Q: Which surface of the target, an AAA domain protein from Acinetobacter, does this nanobody cover?

Target sequence: MKILVTGRPASGKSIFAKHLKTEYPDFTIIESDDCGLDRKWFYTSIKNTENCIVVVQHKKLIQVPIEFDKSYECTRLSNDMFQVNDGSNVEFFEFSKM

Starting binder: QVQLQESGGGLVQAGGSLRLSCAASGFTDSGASMGWYRQAPGKEREFVAWIYRVGVLDYADSVKGRFTISRDNAKNTVYLQMNSLKPEDTAVYYCARERGGSESDLLYWGQGTQVTVSS

The two are predicted to dock like this:
Amino acid sequence: MKILVTGRPASGKSIFAKHLKTEYPDFTIIESDDCGLDRKWFYTSIKNTENCIVVVQHKKLIQVPIEFDKSYECTRLSNDMFQVNDGSNVEFFEFSKM
Amino acid sequence: QVQLQESGGGLVQAGGSLRLSCAASGFTDSGASMGWYRQAPGKEREFVAWIYRVGVLDYADSVKGRFTISRDNAKNTVYLQMNSLKPEDTAVYYCARERGGSESDLLYWGQGTQVTVSS
Repeated sequence: MKILVTGRPASGKSIFAKHLKTEYPDFTIIESDDCGLDRKWFYTSIKNTENCIVVVQHKKLIQVPIEFDKSYECTRLSNDMFQVNDGSNVEFFEFSKM
Repeated sequence: QVQLQESGGGLVQAGGSLRLSCAASGFTDSGASMGWYRQAPGKEREFVAWIYRVGVLDYADSVKGRFTISRDNAKNTVYLQMNSLKPEDTAVYYCARERGGSESDLLYWGQGTQVTVSS
């Protein structure tokens, strides 16, 4: 199972990915920032990891065909709050409670 | 020692243009994504524009079509061309850069440059 988490810089996406680990404790978090200059390593890590949570700043940064089973978009609302949209529902989170 | 240094701010009339620069120094990863945030007095810091490693660009809706972000990797410098400026664009503009690693919501920040748009 592959989960996508997207959001602009400082949107709460990395915090939300860690929150998802409470529901998916055996999933590997793969963040785009971890790959530095080597985008091949980023895509290879995703392809080689069956159960993963992929964190990217923008969905256009995934420039190879990868199918995701679930997608979440994080949007900062304030210094204290962000929202997460899964395509059907919007949930609200406080940065200080995460 | 890493540093982000903004320049190019100032006072401009509505409808005018400014070009901001952000020089990055001391970073080992010259291709890291960078961009701009702004903060008006009494308001929260807000996203303006971002340039990603692969050349993908992202803009806040409020600046689309007026602002253009660009990058010169040879100079380790990111630019923000601001056209058709409005009084609501008045803010301190901060350069920001990704830190990398597992804490990708953390950014490096510049000290900011003031932009004032008079009506």

A: It covers the target's R8 to G12 loop, the start of the following helix, and neighboring patches around D33 and from Q57 to L61. The binder's CDR3 meets the loop and helix, while CDR2 reaches from R8 across to L61. Numbering is sequential along each chain. All structures and outcomes here are computed, and none has been checked by experiment.

Q: The starting binder is the first parent sequence. What happens with W50K and L107M, at two binder residues that rest against target P9?

A: The pair is expected to hurt, and the prediction finds no reliable pose. Trading a broad aromatic ring for a charge beside proline may remove useful nonpolar contact, though this step cannot separate the edits.

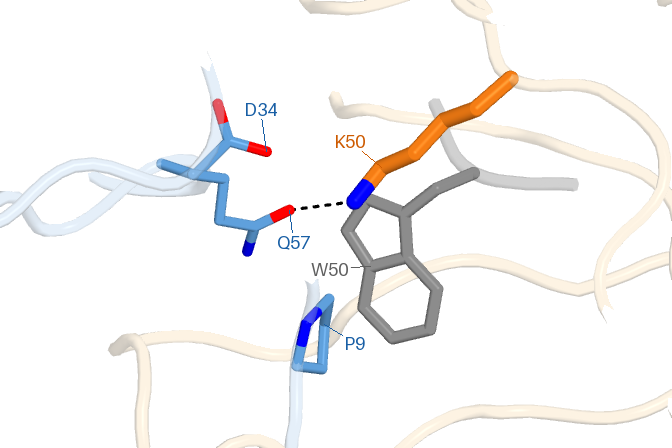
W50K near target P9, D34 and Q57, with the old side chain gray, the new one orange and target residues blue. These views use one predicted model apiece and draw its polar contacts as dashes; the text goes by what most predictions agree on, which may be fewer bonds.

Q: What about L106Q with L107I? Binder L106 has no lasting contact, and L107 lies against target P9.

A: This comes out ahead in the prediction and becomes the parent sequence. Q106 still has no lasting contact, while I107 touches both target P9 and A10. Binder E98 gains contact with target P9 and a salt bridge to K13, and binder D105 trades backbone hydrogen bonds at target A10 and S11 for one at I15. The edits together may seat CDR3 better.

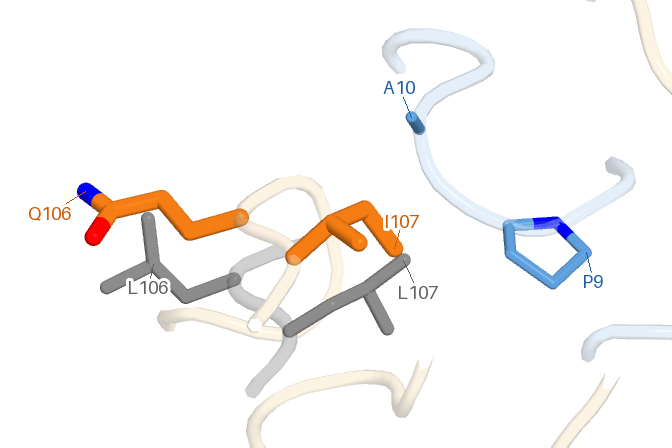
L107I and L106Q, with target P9 and A10.

Q: How do S33G and I107W fare? Binder S33 grazes target Q57, and I107 sits against P9 and A10.

A: They come out behind in the prediction. W107 keeps the same partners and G33 brushes target D34, but binder E98 leaves target P9 and binder S104 loses its hydrogen bond to target S14. The large ring may displace CDR3, or glycine may loosen CDR1.

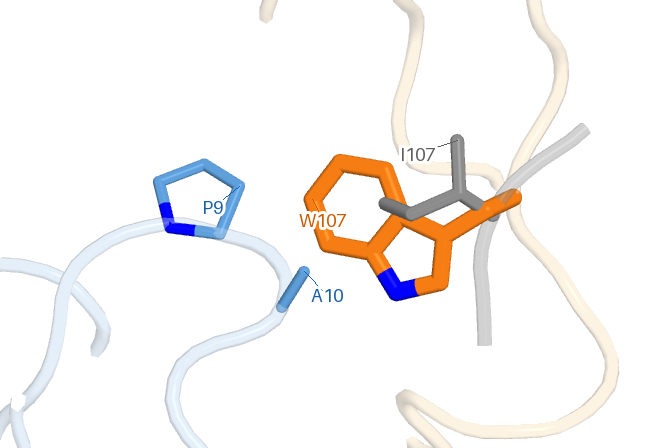
I107W beside target P9 and A10.

Q: In CDR2, V54 only skims target L61 and Q63. What does V54W do?

A: It is expected to help greatly, and it joins the parent sequence. W54 lies against target R39, F42 and L61. Binder S33 also gains a hydrogen bond to target Q57, and binder F47 and Y52 reach target P9. The ring probably covers a patch that valine is too short to fill, where phenylalanine, leucine and the stem of arginine offer nonpolar surface.

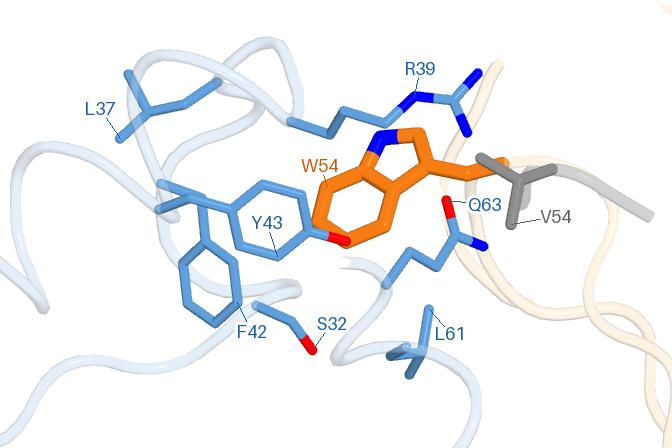
V54W among target residues including R39, F42, L61 and Q63.

Q: And S30N, at a CDR1 position with no persistent target contact?

A: The prediction is essentially unchanged, so the parent sequence keeps serine. N30 finds no regular partner either, which presumably makes this small polar swap unimportant to the interface.

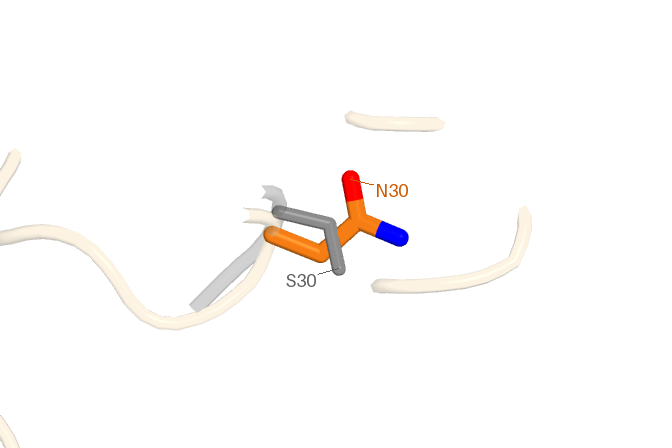
S30N, with no target residue near enough to draw.

Q: What if W54D replaces the ring lying against target R39, F42 and L61?

A: That falls far behind in the prediction. D54 only grazes target R39 and L61, and binder S33 loses its hydrogen bond to target Q57. An acid might seem a natural partner for arginine, but no salt bridge appears, and the short charged side chain likely leaves the patch uncovered.

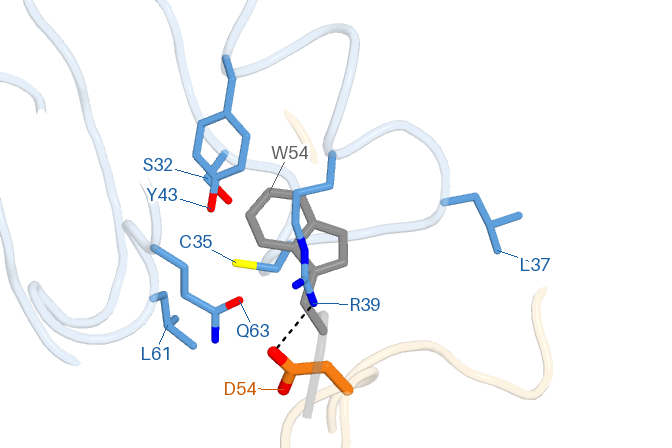
W54D with nearby target residues, including R39, L61 and Q63.

Q: Binder E98 in CDR3 touches target P9, forms a salt bridge with K13, hydrogen bonds to Q57 and sits near the like charge of D33. How does E98D do?

A: Shortening it is expected to hurt. D98 keeps the Q57 bond and stays near target D33, but loses P9 and K13. New hydrogen bonds elsewhere in CDR3 do not make up the difference. Glutamate's extra carbon seems necessary to bring the charge to the lysine.

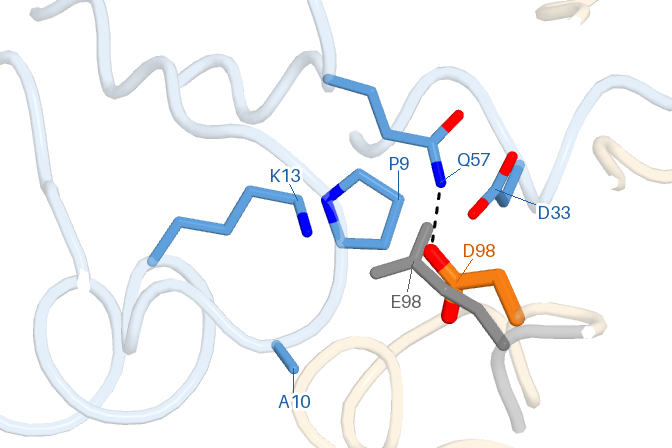
E98D with target P9, A10, K13, D33 and Q57.

Q: Binder V56 in CDR2 nestles against target H58, K60 and L61. What follows from V56G?

A: The edit is expected to hurt badly. G56 holds no stable contact, and the binder shifts, with framework Y37 now meeting target A10 and R76. Valine probably acts as a small nonpolar support for CDR2, and glycine both removes that support and frees the backbone.

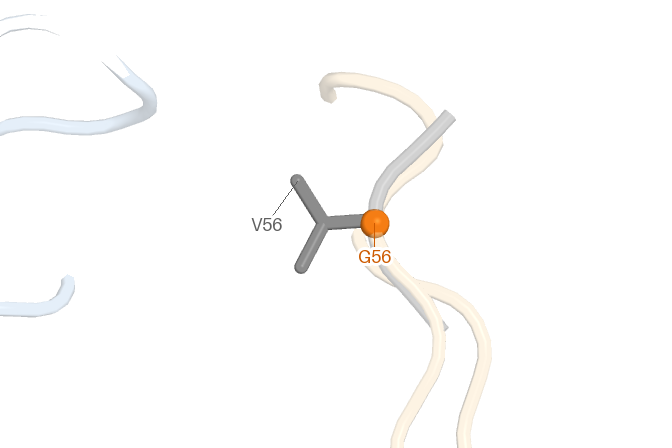
V56G with the old binder laid onto the new pose, and no target residue near enough to draw.

Q: Binder D58, also in CDR2, makes a salt bridge with target R8 and touches target H58. What about D58S?

A: It comes out far behind, with no dependable pose in the prediction, so there are no new contacts to read. Serine cannot supply a negative charge, which suggests that pairing with target R8 helps fix the binder in place.

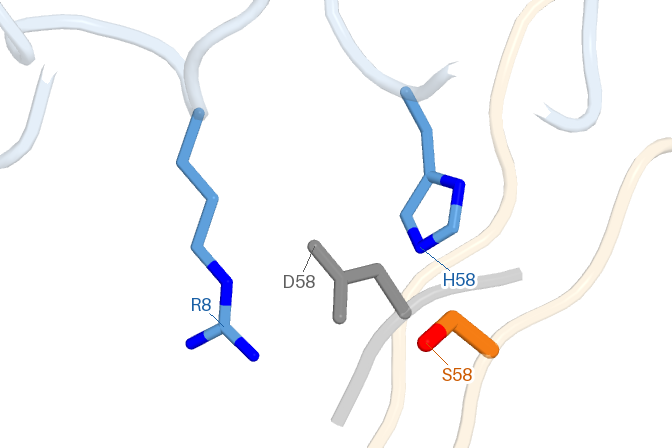
D58S beside target R8 and H58.

Q: Suppose D105H comes with I107L. Binder D105 hydrogen bonds to the target backbone from G12 to I15 and pairs with the charge of K13, while I107 touches target P9 and A10.

A: The prediction puts this behind the parent sequence. H105 touches only target I15, and L107 only A10. Backbone NH groups at the start of a helix suit a carboxylate, so histidine is probably a poor substitute, although either edit could contribute.

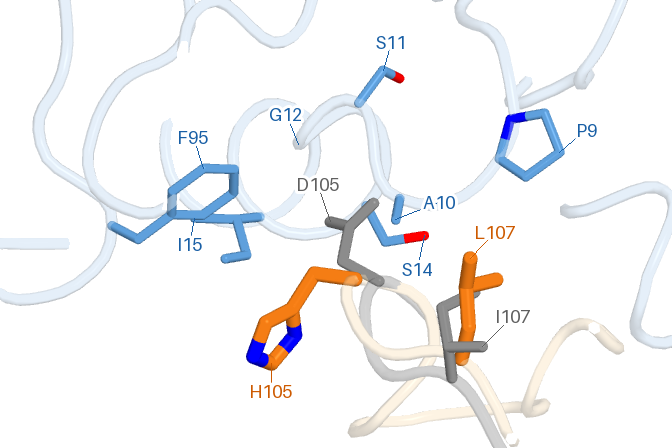
D105H and I107L with target residues including P9, A10, G12, S14 and I15.

Q: What does D105K do alone, replacing that same aspartate against target G12 to I15?

A: Reversing the charge is expected to hurt. K105 rests on target S14, without the backbone hydrogen bonds or the salt bridge. A site lined by NH groups and the target's own K13 is likely to prefer an anion.

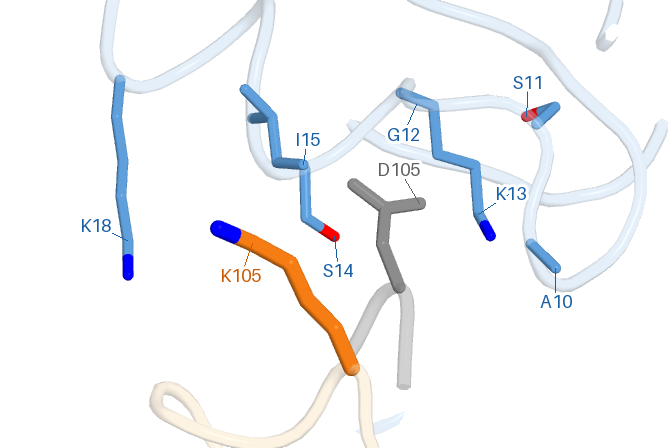
D105K with target A10 through I15 and K18.

Q: How about S30N and E98D together? Binder S30 has no regular partner, while E98 meets target P9, K13 and Q57.

A: The combination comes out behind in the prediction. N30 remains unengaged, and D98 again keeps target Q57 but loses P9 and K13. Since S30N alone changes little and E98D alone is unfavorable, the shorter acid is the likely cause.

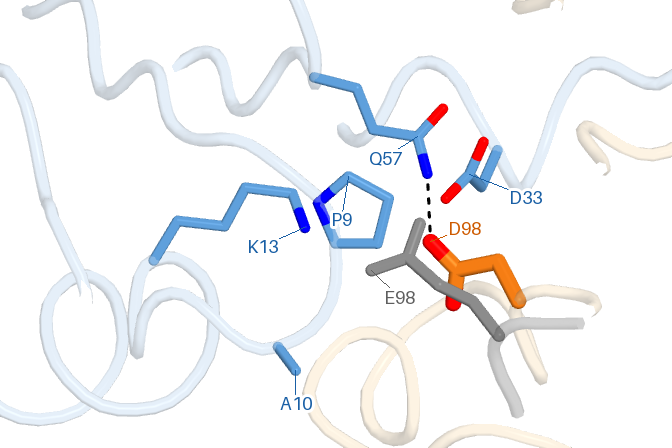
E98D near target P9, A10, K13, D33 and Q57.

Q: And I107L by itself, where isoleucine contacts target P9 and A10?

A: It is expected to hurt. L107 keeps P9 but loses A10, and farther away binder R53 loses its hydrogen bond and salt bridge to target D33. The two side chains are the same size, so isoleucine's branching near the backbone probably fits this loop better. With Q106 still present, this step also suggests that L107I matters in the earlier pair.

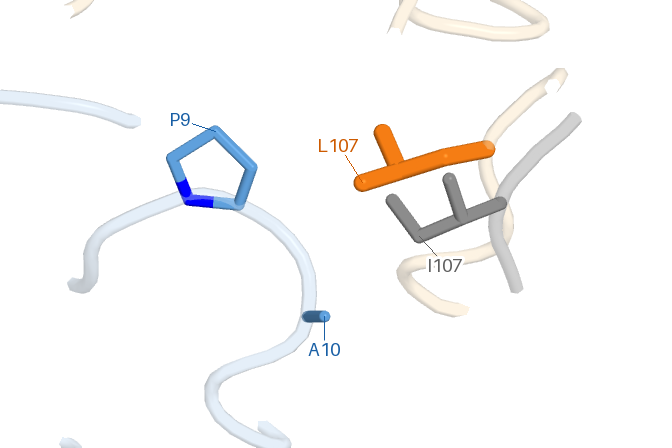
I107L beside target P9 and A10.

Q: What does W54A do at the position covering target R39, F42 and L61?

A: Alanine lands far behind in the prediction. It just brushes target L61 and Q63, much as valine does. Because this edit adds no charge, it points to the loss of the ring's broad surface as the main cost.

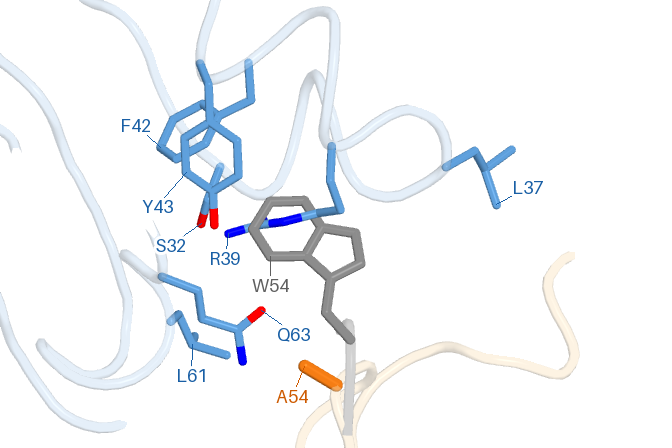
W54A among target residues including R39, F42, L61 and Q63.

Q: Binder E98 pairs with target K13 and touches P9 and Q57, but lies near the acidic D33. How does E98H fare?

A: This edit is expected to hurt. H98 hydrogen bonds to target D33 and Q57, but gives up P9 and the K13 salt bridge. Relieving the repulsion apparently counts for less than those contacts, which aspartate also loses.

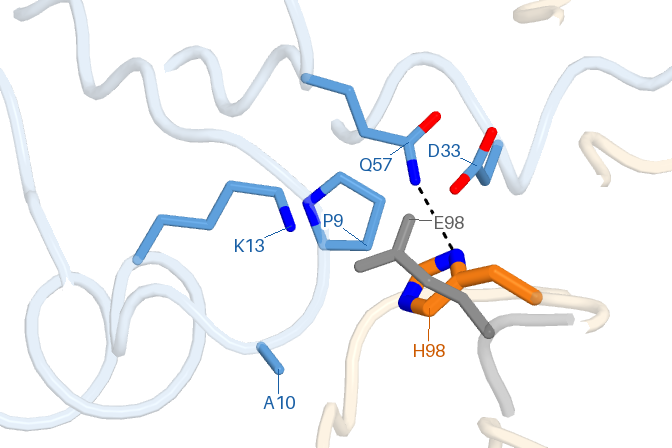
E98H with target P9, A10, K13, D33 and Q57.

Q: What about E98D with D105H? Both binder acids pair with target K13, and D105 also holds the backbone from G12 to I15.

A: Together they are expected to hurt severely. D98 keeps its bond to target Q57 and remains near D33, while H105 touches only I15. Neither now pairs with K13, and the backbone bonds from position 105 are gone, so the costs plausibly add up.

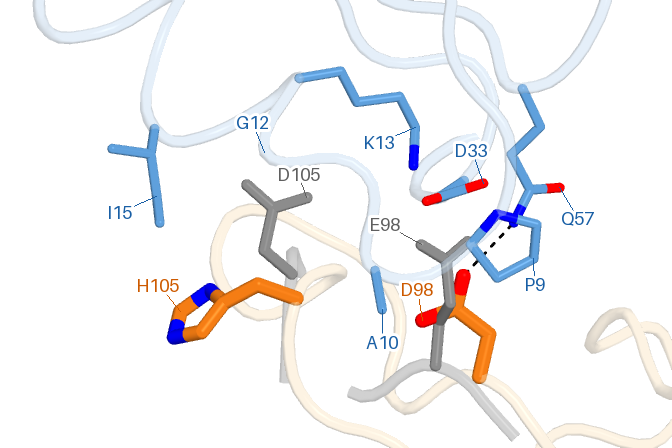
D105H and E98D with target residues including G12, K13, I15, D33 and Q57.

Q: How does W54F compare with tryptophan against target R39, F42 and L61?

A: The two come out about level in the prediction, and the parent sequence keeps W54. F54 touches the same residues plus target C35, although binder V56 and D58 lose contact with target H58. Either aromatic ring seems able to cover the patch.

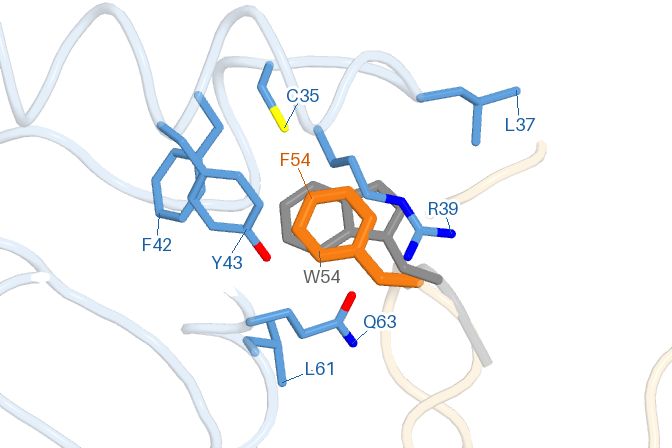
W54F among target residues including C35, R39, F42 and L61.

Q: In CDR1, binder S33 now hydrogen bonds to target D33 and Q57. What happens with S33P?

A: Proline is expected to help, and it enters the parent sequence. P33 rests against target Q57, and the backbone of binder S104 gains a hydrogen bond to target K13. Serine's bonds disappear, as do framework contacts from binder Y37 to target P9 and from binder E44 to target S78 and N79. The contacts alone do not explain the gain, though proline may stiffen the loop in a useful shape.

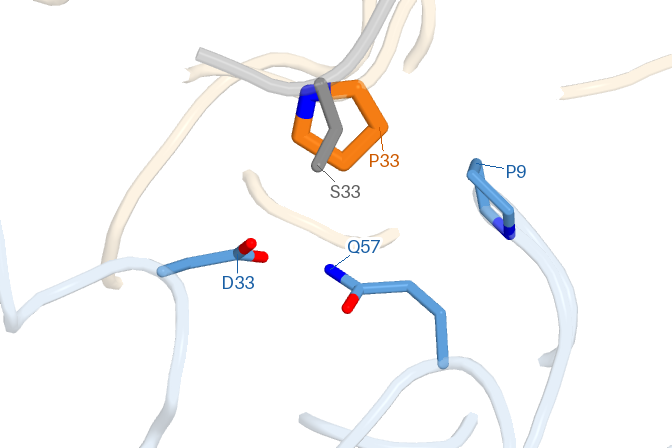
S33P beside target P9, D33 and Q57.

Q: On that parent sequence, what does W54E do where the ring meets target R39, F42 and L61?

A: It comes out far behind in the prediction. E54 touches only target Q63. Binder R53 loses its hydrogen bonds to the backbone of target S32 and D33 and ends up near the like charge of R39. As with aspartate, an acid seems unable to replace an aromatic face.

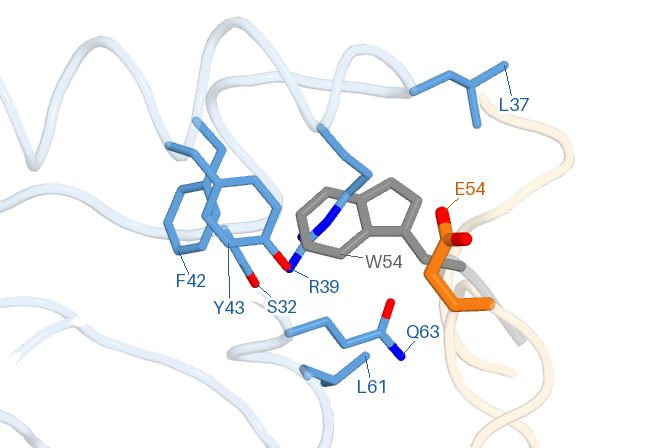
W54E among target residues including S32, R39, F42, L61 and Q63.

Q: Which design stands best overall?

A: The one carrying S33P, V54W, L106Q and L107I. It comes out far ahead of the starting binder in the prediction, with a confidently modelled interface.

Final binder: QVQLQESGGGLVQAGGSLRLSCAASGFTDSGAPMGWYRQAPGKEREFVAWIYRWGVLDYADSVKGRFTISRDNAKNTVYLQMNSLKPEDTAVYYCARERGGSESDQIYWGQGTQVTVSS

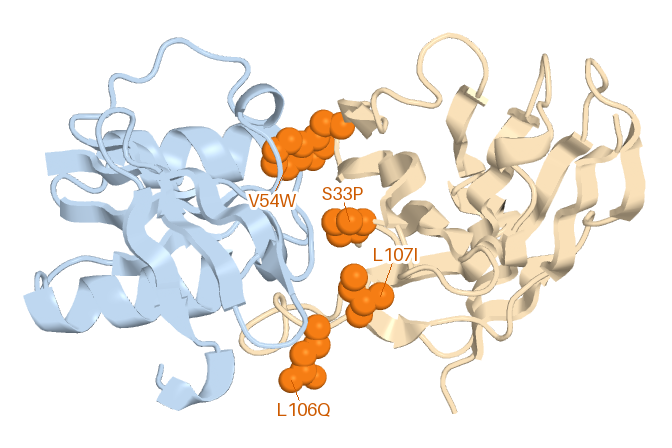
The whole final complex, with the target pale blue, the binder pale orange and side chains that differ from the start as orange spheres.

Q: What does this target want from a binder?

A: In CDR2, the predictions favor an aromatic ring at 54, either tryptophan or phenylalanine, against target R39, F42 and L61. They also favor keeping valine at 56 against target H58, K60 and L61, and aspartate at 58 opposite R8.

In CDR3, they favor glutamate at 98, long enough to reach target K13, aspartate at 105 for the backbone from G12 to I15, and isoleucine at 107 against P9 and A10. In CDR1, proline is preferred to serine at 33, while serine and asparagine do about equally well at 30. Keeping binder W50 against target P9 looks prudent, though that rests on a paired edit.

The predictions argue against small or acidic side chains at binder position 54, glycine at 56, serine at 58, aspartate or histidine at 98, loss of the acid at 105, and leucine at 107.